The starting design was a 69-residue minibinder, two helices preceded by a short loop, modelled against Na+/H+ antiporter subunit E from the PVC group.

Target sequence: MSGAQPERSPFALRVLRSIGFIFFFLKELLVSSVRVAVDVIKPTISFQPGVIAFPLRASSDMEIMLLANVISLTPGTLSLDVSEDRKTLYIHAMYAADPEAVRAEIREGLEKRLLEAVR

Starting binder sequence: EIVKNYDPEKTKKVYKKNFKKRLILQVKFLKLLVLFILGDDSEEAKEFAEEFAEEALELQRESAEEVLA

The binder's loop laid Tyr6 against the target's strands at Gly50, Val51 and His92. Along helix 1, Lys12 reached target Val40, Ile45 and Phe47, Tyr15 hydrogen-bonded to target His92, and Phe29 sat among target Phe25, Leu66, Val70 and Leu73. Helix 2 ran past target Leu73, Leu78 and Ser79. All structures and outcomes here are predictions from a model, and none has been checked at the bench. Each variant was made by mutating the template, meaning the best binder design up to that point.

With Asn5Ala/Thr11Ile, the binder was far less likely to bind, by the model. Asn5 had only grazed target Pro49, while Thr11 had rested on target Phe47 and Pro49. The variant could not be placed reliably on the target, so neither the cause nor the mutation responsible could be identified.

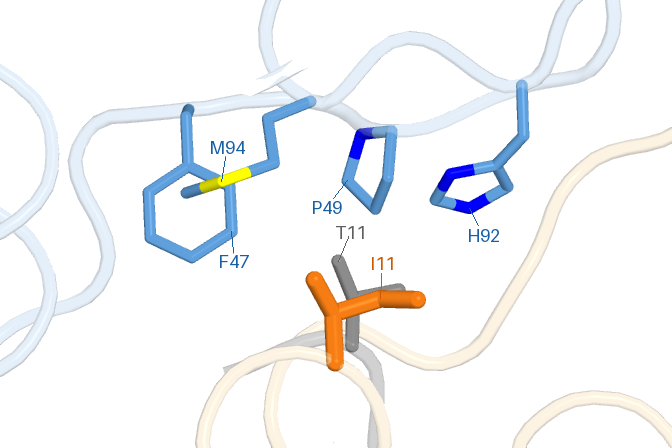
Thr11Ile near target Phe47, Pro49, His92 and Met94, with the old side chain in gray, the new one in orange and target residues in blue. Here and below, any dashes link polar atoms that lie close in one sampled model; some don't hold up in repeat predictions, and the text doesn't count them.

Lys12Arg/Val67Ala made the modelled interface deteriorate. Besides its nonpolar contacts, Lys12 had hydrogen-bonded to the backbone of target Lys42, and Val67 had covered target Leu78 and His92. Arginine keeps the charge but has a broader tip, and alanine offers less surface for packing. Either could have mattered, but the model gave no dependable arrangement to inspect.

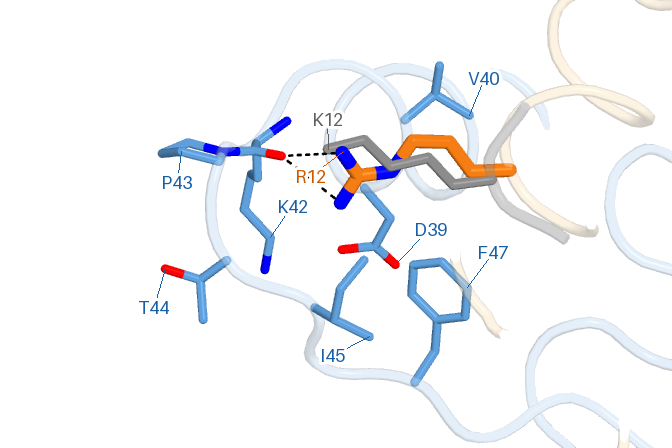
Lys12Arg beside target Val40, Lys42, Ile45 and Phe47.

Asn5Lys left the binder less likely to bind, by the model. The lysine only skimmed target Gln48, Pro49 and Gly50. Elsewhere, packing was lost between binder Thr11 and target Phe47, and between binder Gln26 and target Leu73, so this peripheral mutation may have shifted how helix 1 sat. The starting design remained the template.

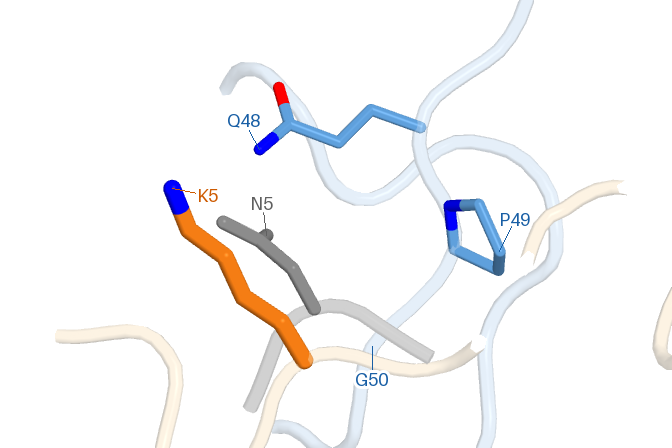
Asn5Lys next to target Gln48, Pro49 and Gly50.

Val67Leu left the modelled interface about as good as before. Leucine kept the contact with target His92 but gave up target Leu78, which binder Gln60 now met. The larger side chain seemed merely to redistribute the packing, and it was not kept.

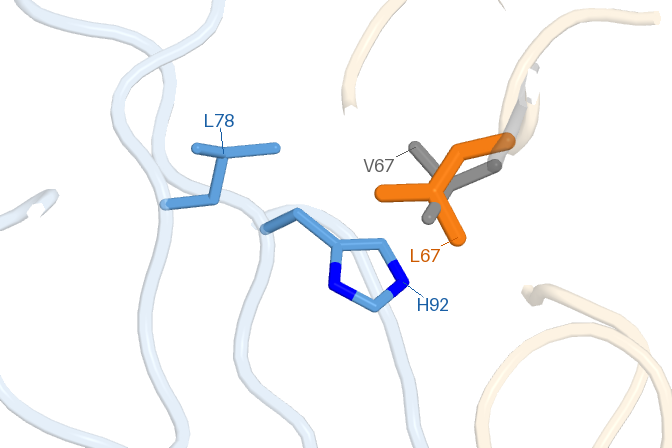
Val67Leu with target Leu78 and His92.

With Glu1Gln/Arg22Glu/Ala56Phe, the modelled interface improved, and this variant became the template. Ala56 had scarcely reached target Asn69, whereas Phe56 lay across target Asn69, Ser72 and Leu73. Position 22 lost its hydrogen bond to the backbone of target Ser72, and position 1 its faint contact with target Ala53. Binder Gln26 switched its hydrogen bond from the target's Leu73 backbone to Ser33, binder Leu25 left target Leu73, and binder Tyr15 lost its bond to the target's His92 backbone. An aromatic ring filling vacant space plausibly outweighed these losses, although the three mutations were not tested separately.

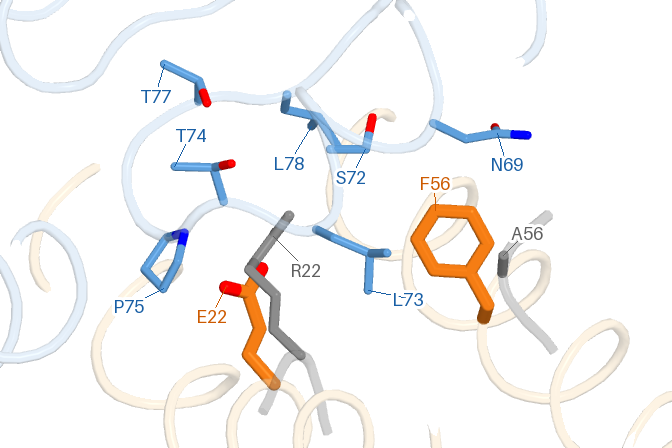
Arg22Glu and Ala56Phe around target Asn69, Ser72, Leu73 and Pro75.

The Leu59Phe variant was about as likely to bind as the template, by the model. Leu59 had made no lasting contact, and the ring only brushed target Ser72, apparently too far out to bury much surface. The template stayed as it was.

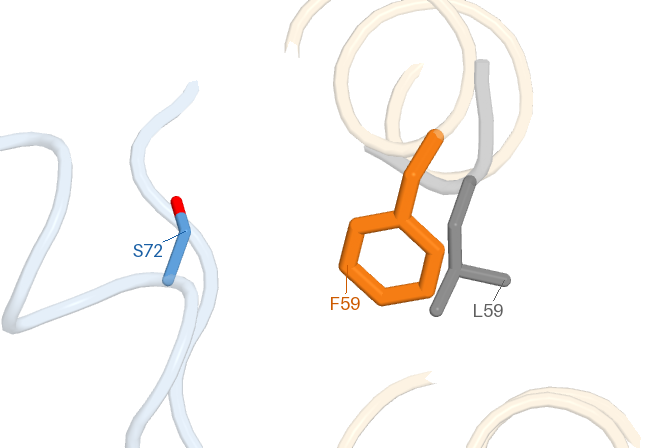
Leu59Phe near target Ser72.

Glu22Met/Gln26Leu caused the modelled interface to deteriorate and was dropped. Met22 settled on target Pro75, which the glutamate had hardly touched. Leu26 still met target Leu29 but could not make the glutamine's hydrogen bond to target Ser33. Losing that polar link may have cost more than the new packing returned, though the methionine could also have been responsible.

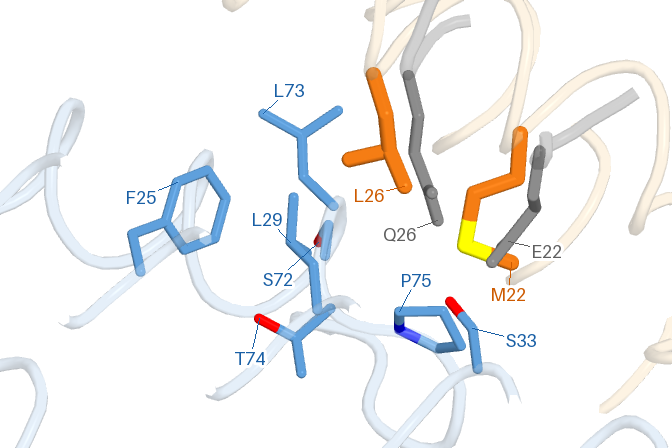
Gln26Leu and Glu22Met with target Leu29, Ser33, Leu73 and Pro75.

Tyr6Pro made the binder more likely to bind, by the model, and was carried forward. Proline covered the same target residues as tyrosine had in the template: Pro49, Gly50, Val51 and His92. The gains came earlier in the binder's loop, where the Gln1 backbone hydrogen-bonded to target Arg103, Val3 met target Tyr90, and Lys4 met target Val51. Binder Pro8, meanwhile, slipped off target Ile45. Proline restricts the backbone, so it may have held the loop in a shape suited to lying along the target's strand.

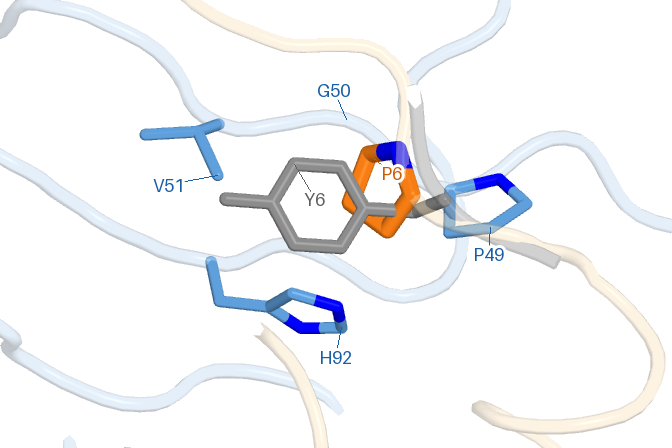
Tyr6Pro against target Pro49, Gly50, Val51 and His92.

Val3Ile made no appreciable difference to the modelled interface and was not retained. Both residues formed a backbone-to-backbone hydrogen bond with target Val51 and lay against target Val51, Ala53 and Tyr90, as might be expected of two β-branched side chains that suit strand pairing. Packing of binder Pro6 on target Val51 and of binder Gln60 on target Leu78 lapsed without evident cost.

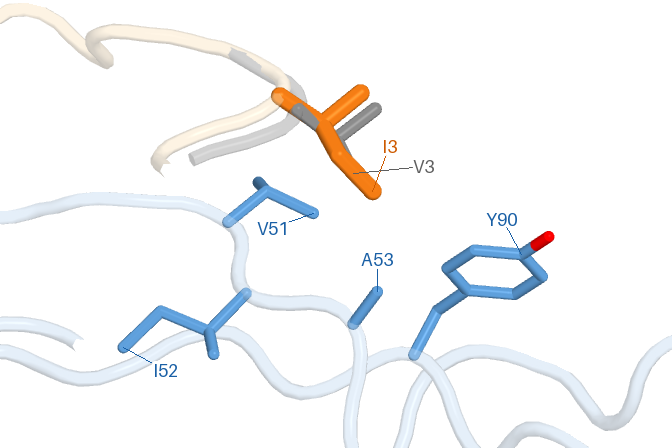
Val3Ile alongside target Val51, Ile52, Ala53 and Tyr90.

After Asp7Asn/Glu9Lys, the binder was neither more nor less likely to bind, by the model. Position 7 still only grazed target Pro49, and Lys9 touched target Ile45 more lightly than the glutamate had. This pair of positions seemed to tolerate a sizeable shift in charge, and the template was unchanged.

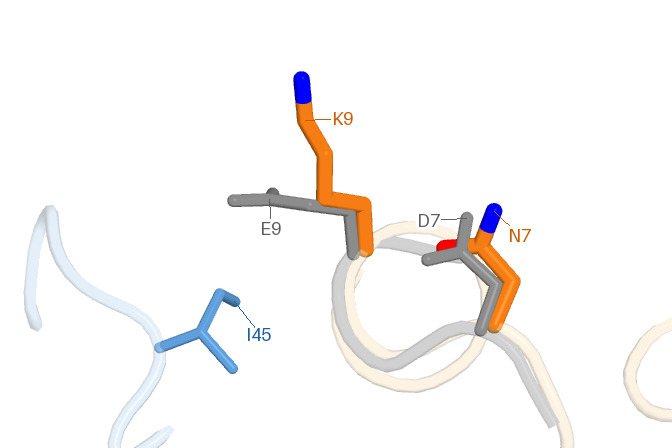
Glu9Lys and Asp7Asn, shown with target Ile45.

With Lys16Glu, the modelled interface deteriorated. Both side chains leaned on target Val40, so the contacts did not explain the result. The charge reversal may have been unfavorable at longer range, and Lys16 was kept.

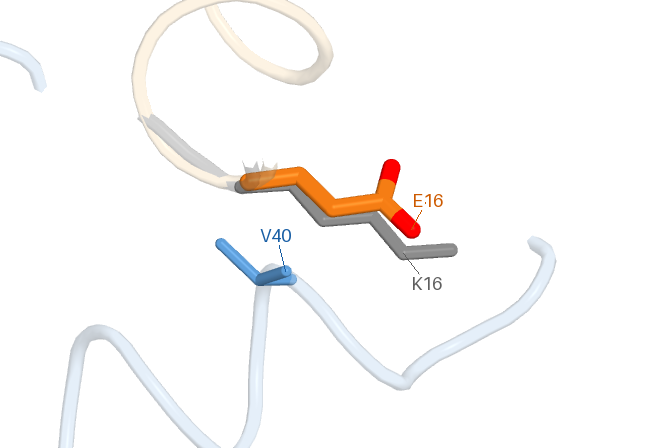
Lys16Glu beside target Val40.

Pro6Leu/Lys12Glu/Tyr15Trp was far less likely to bind, by the model, and had no trustworthy position on the target. It removed the loop's proline, reversed the charge of the lysine bonded to the target's Lys42 backbone, and replaced the tyrosine that had fitted among target Gly76, His92 and Met94. Tryptophan is bulkier and lacks the hydroxyl suited to bonding with that histidine. Any of the three mutations could have done the damage, and all were discarded.

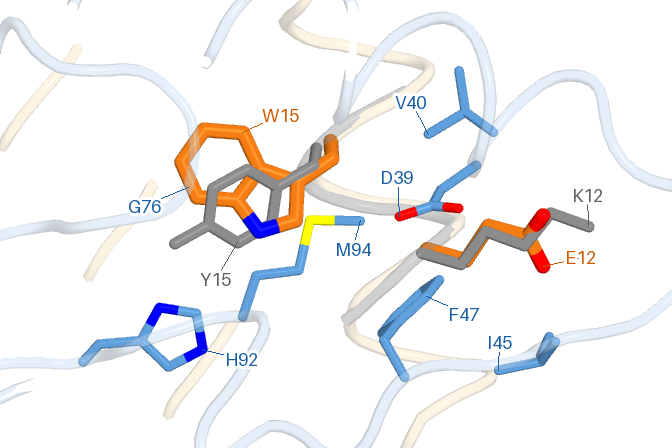
Tyr15Trp and Lys12Glu among target Val40, Ile45, Phe47, Gly76, His92 and Met94.

Under Lys16Trp/Gln60Leu, the modelled interface deteriorated sharply. Trp16 still met target Val40 and Leu60 still met target Leu78, but the glutamine's hydrogen bond to the backbone of target Ser79 was gone. The binder's loop also loosened, with Lys4 losing its backbone pairing and packing with target Val51, and Val3 leaving target Tyr90. Helix 1 regained contacts with target Ile45, Leu73 and His92, evidently too little to compensate. The loss could not be assigned to either mutation, and neither was kept.

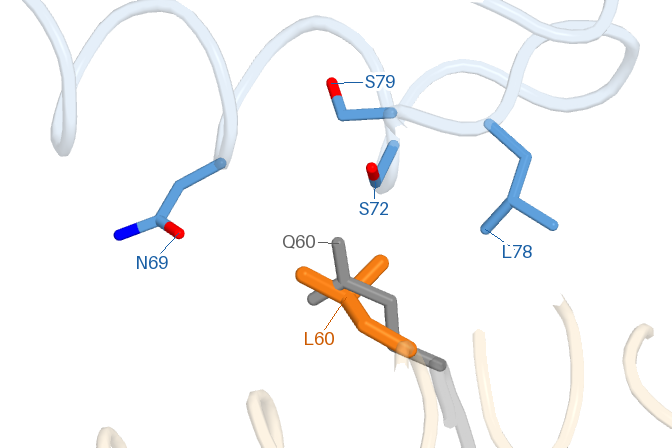
Gln60Leu near target Asn69, Ser72, Leu78 and Ser79.

Phe52Tyr improved the modelled interface and entered the template. Phe52 had by then no stable contact with the target, whereas tyrosine both lay against target Asn69 and hydrogen-bonded to it. The added hydroxyl probably helped by giving that amide a polar partner. Binder Tyr15 and Gln26 also recovered their bonds to the target backbone at His92 and Leu73, and binder Thr11 reached target Met94. In exchange, Gln26 let go of target Ser33, Phe56 of target Leu73, and Gln60 of target Leu78.

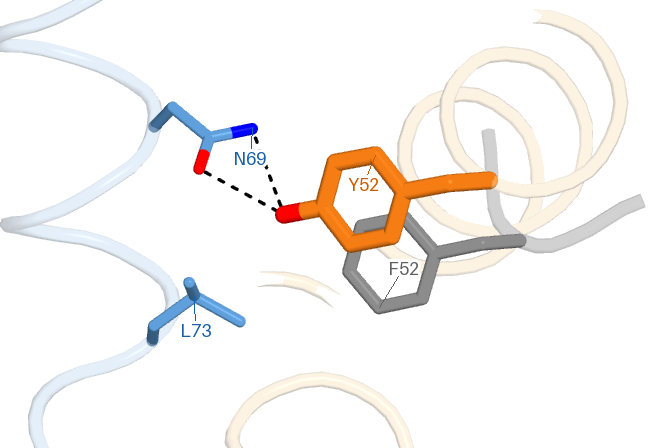
Phe52Tyr with target Asn69 and Leu73.

Gln60Glu left the likelihood of binding about the same, by the model, and was not adopted. Glutamine had hydrogen-bonded to the backbone of target Ser79 and Leu80. Glutamate instead touched and bonded to target Ser72, while binder Phe56 regained target Leu73. One polar attachment appeared to substitute for another.

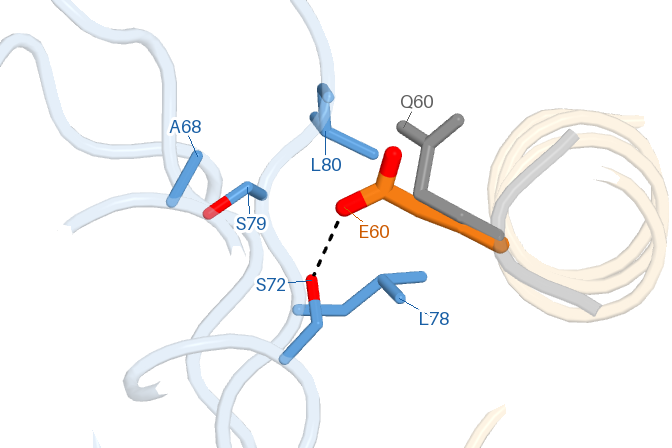
Gln60Glu among target Ser72, Leu78, Ser79 and Leu80.

Phe19Met/Leu59Phe was more likely to bind, by the model, and became the template. Phe19 had spanned target Ser33, Val36 and Ala37, of which methionine kept only Ala37, and Phe59 just skimmed target Ser72 and Leu78. Binder Pro8 returned to target Ile45, while hydrogen bonds from binder Thr11 to target His92 and from binder Gln60 to the target's Ser79 backbone disappeared. These contacts offered no clear reason for the gain. Leu59Phe alone had been neutral, which pointed toward the flexible methionine, but that test had used an earlier template.

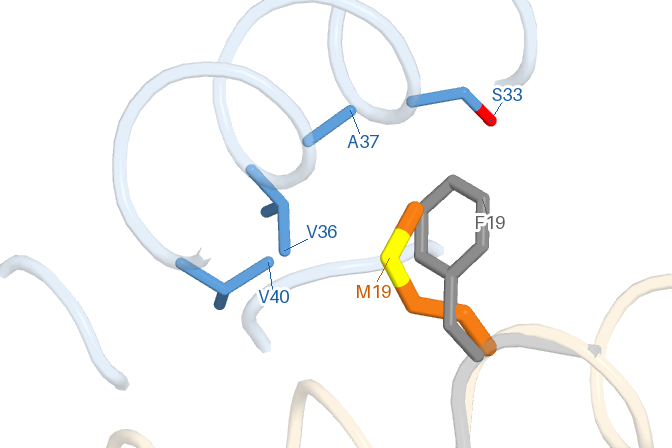
Phe19Met facing target Ser33, Val36, Ala37 and Val40.

With Leu33Met/Val67Leu, the modelled interface held level. Position 33 stayed on target Ile22, and position 67 on target Leu78 and His92. Both sites seemed to accept another nonpolar side chain of similar size, and the template was left alone.

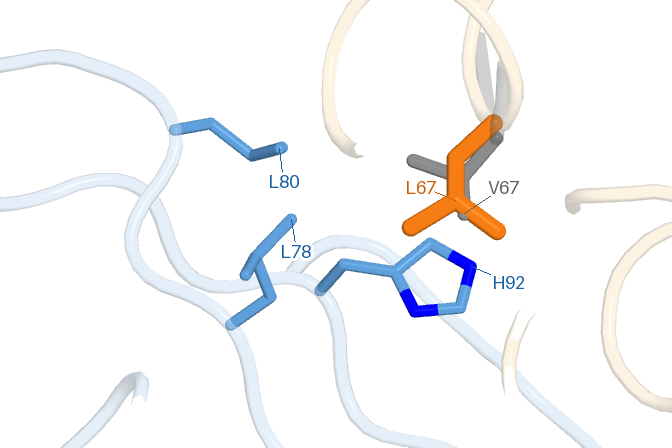
Val67Leu beside target Leu78, Leu80 and His92.

Val3Ile/Val67Leu was about as likely to bind as the template, by the model, and was set aside. Ile3 kept the backbone pairing with target Val51 and added contacts with target Ala53 and Tyr90, while Leu67 met the same partners as valine. As when each was tried singly, an extra carbon brought no evident benefit.

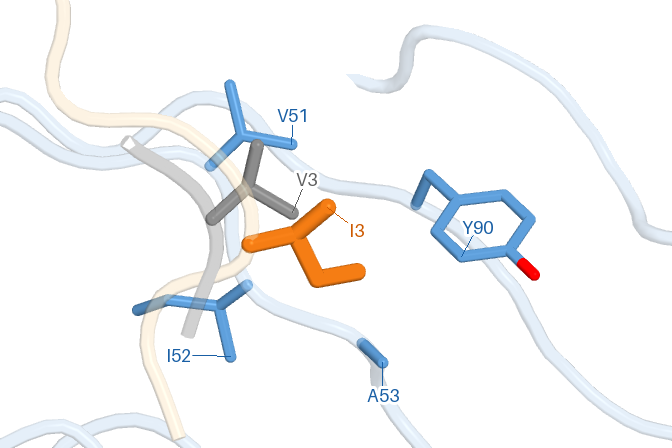
Val3Ile near target Val51, Ala53 and Tyr90.

Asp7Glu/Phe29His made the modelled interface deteriorate severely, and the template stood. Position 7 lost only a glancing contact with target Pro49. Phe29 had nestled among target Phe25, Leu66, Asn69, Val70 and Leu73. Histidine kept target Phe25 and Leu73 and hydrogen-bonded to target Asn69, but no longer reached the other two. A smaller, polar ring in a largely hydrophobic pocket was the likelier cause, although that mutation was not isolated.

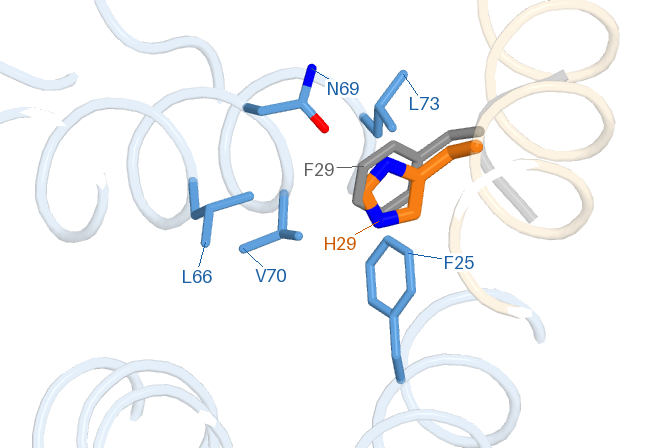
Phe29His among target Phe25, Leu66, Asn69, Val70 and Leu73.

The best design overall carried Glu1Gln/Tyr6Pro/Phe19Met/Arg22Glu/Phe52Tyr/Ala56Phe/Leu59Phe. By the model, it was far more likely to bind than the starting design, and its interface was predicted with confidence.

Final binder sequence: QIVKNPDPEKTKKVYKKNMKKELILQVKFLKLLVLFILGDDSEEAKEFAEEYAEEFLEFQRESAEEVLA

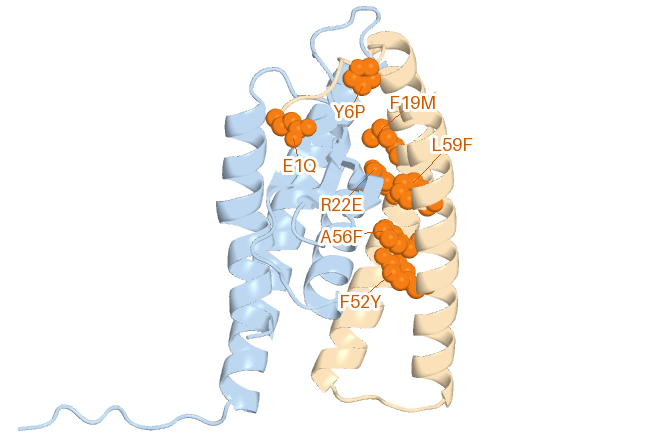
The whole final complex, with the target in pale blue, the binder in pale orange and the side chains that differ from the start as orange spheres.

Against this target, the predictions favored a binder whose opening loop paired with the target's strand at Val51. Valine or isoleucine served at binder position 3, and proline did better than tyrosine at position 6. Helix 1 carried much of the interface, with Thr11 on target Phe47 and Pro49, Lys12 bonded to the target's Lys42 backbone, Tyr15 bonded to target His92, and the polar Gln26 bonded to the target's Leu73 backbone. Its Phe29 filled the hydrophobic pocket around target Phe25, Leu66 and Val70. These five binder residues were changed only in combination with others, so their individual importance remained an inference. On helix 2, the predictions favored aromatic rings beside target Asn69, namely a hydrogen-bonding tyrosine at position 52 and probably phenylalanine at 56. They also favored a polar side chain at 60, and valine or leucine at 67 over target Leu78 and His92. Met19 and Phe59 helped as a pair in the binder, for no obvious structural reason.

The predictions argued directly against lysine at binder position 5 and glutamate at 16. With less certainty, they argued against replacing the binder's Thr11, Lys12 or Tyr15, trading its hydrogen-bonding glutamines for leucine, placing tryptophan at 16, shrinking position 67 or putting a polar ring at 29. Modest nonpolar swaps at binder positions 3, 33 and 67 were tolerated but brought no predicted gain.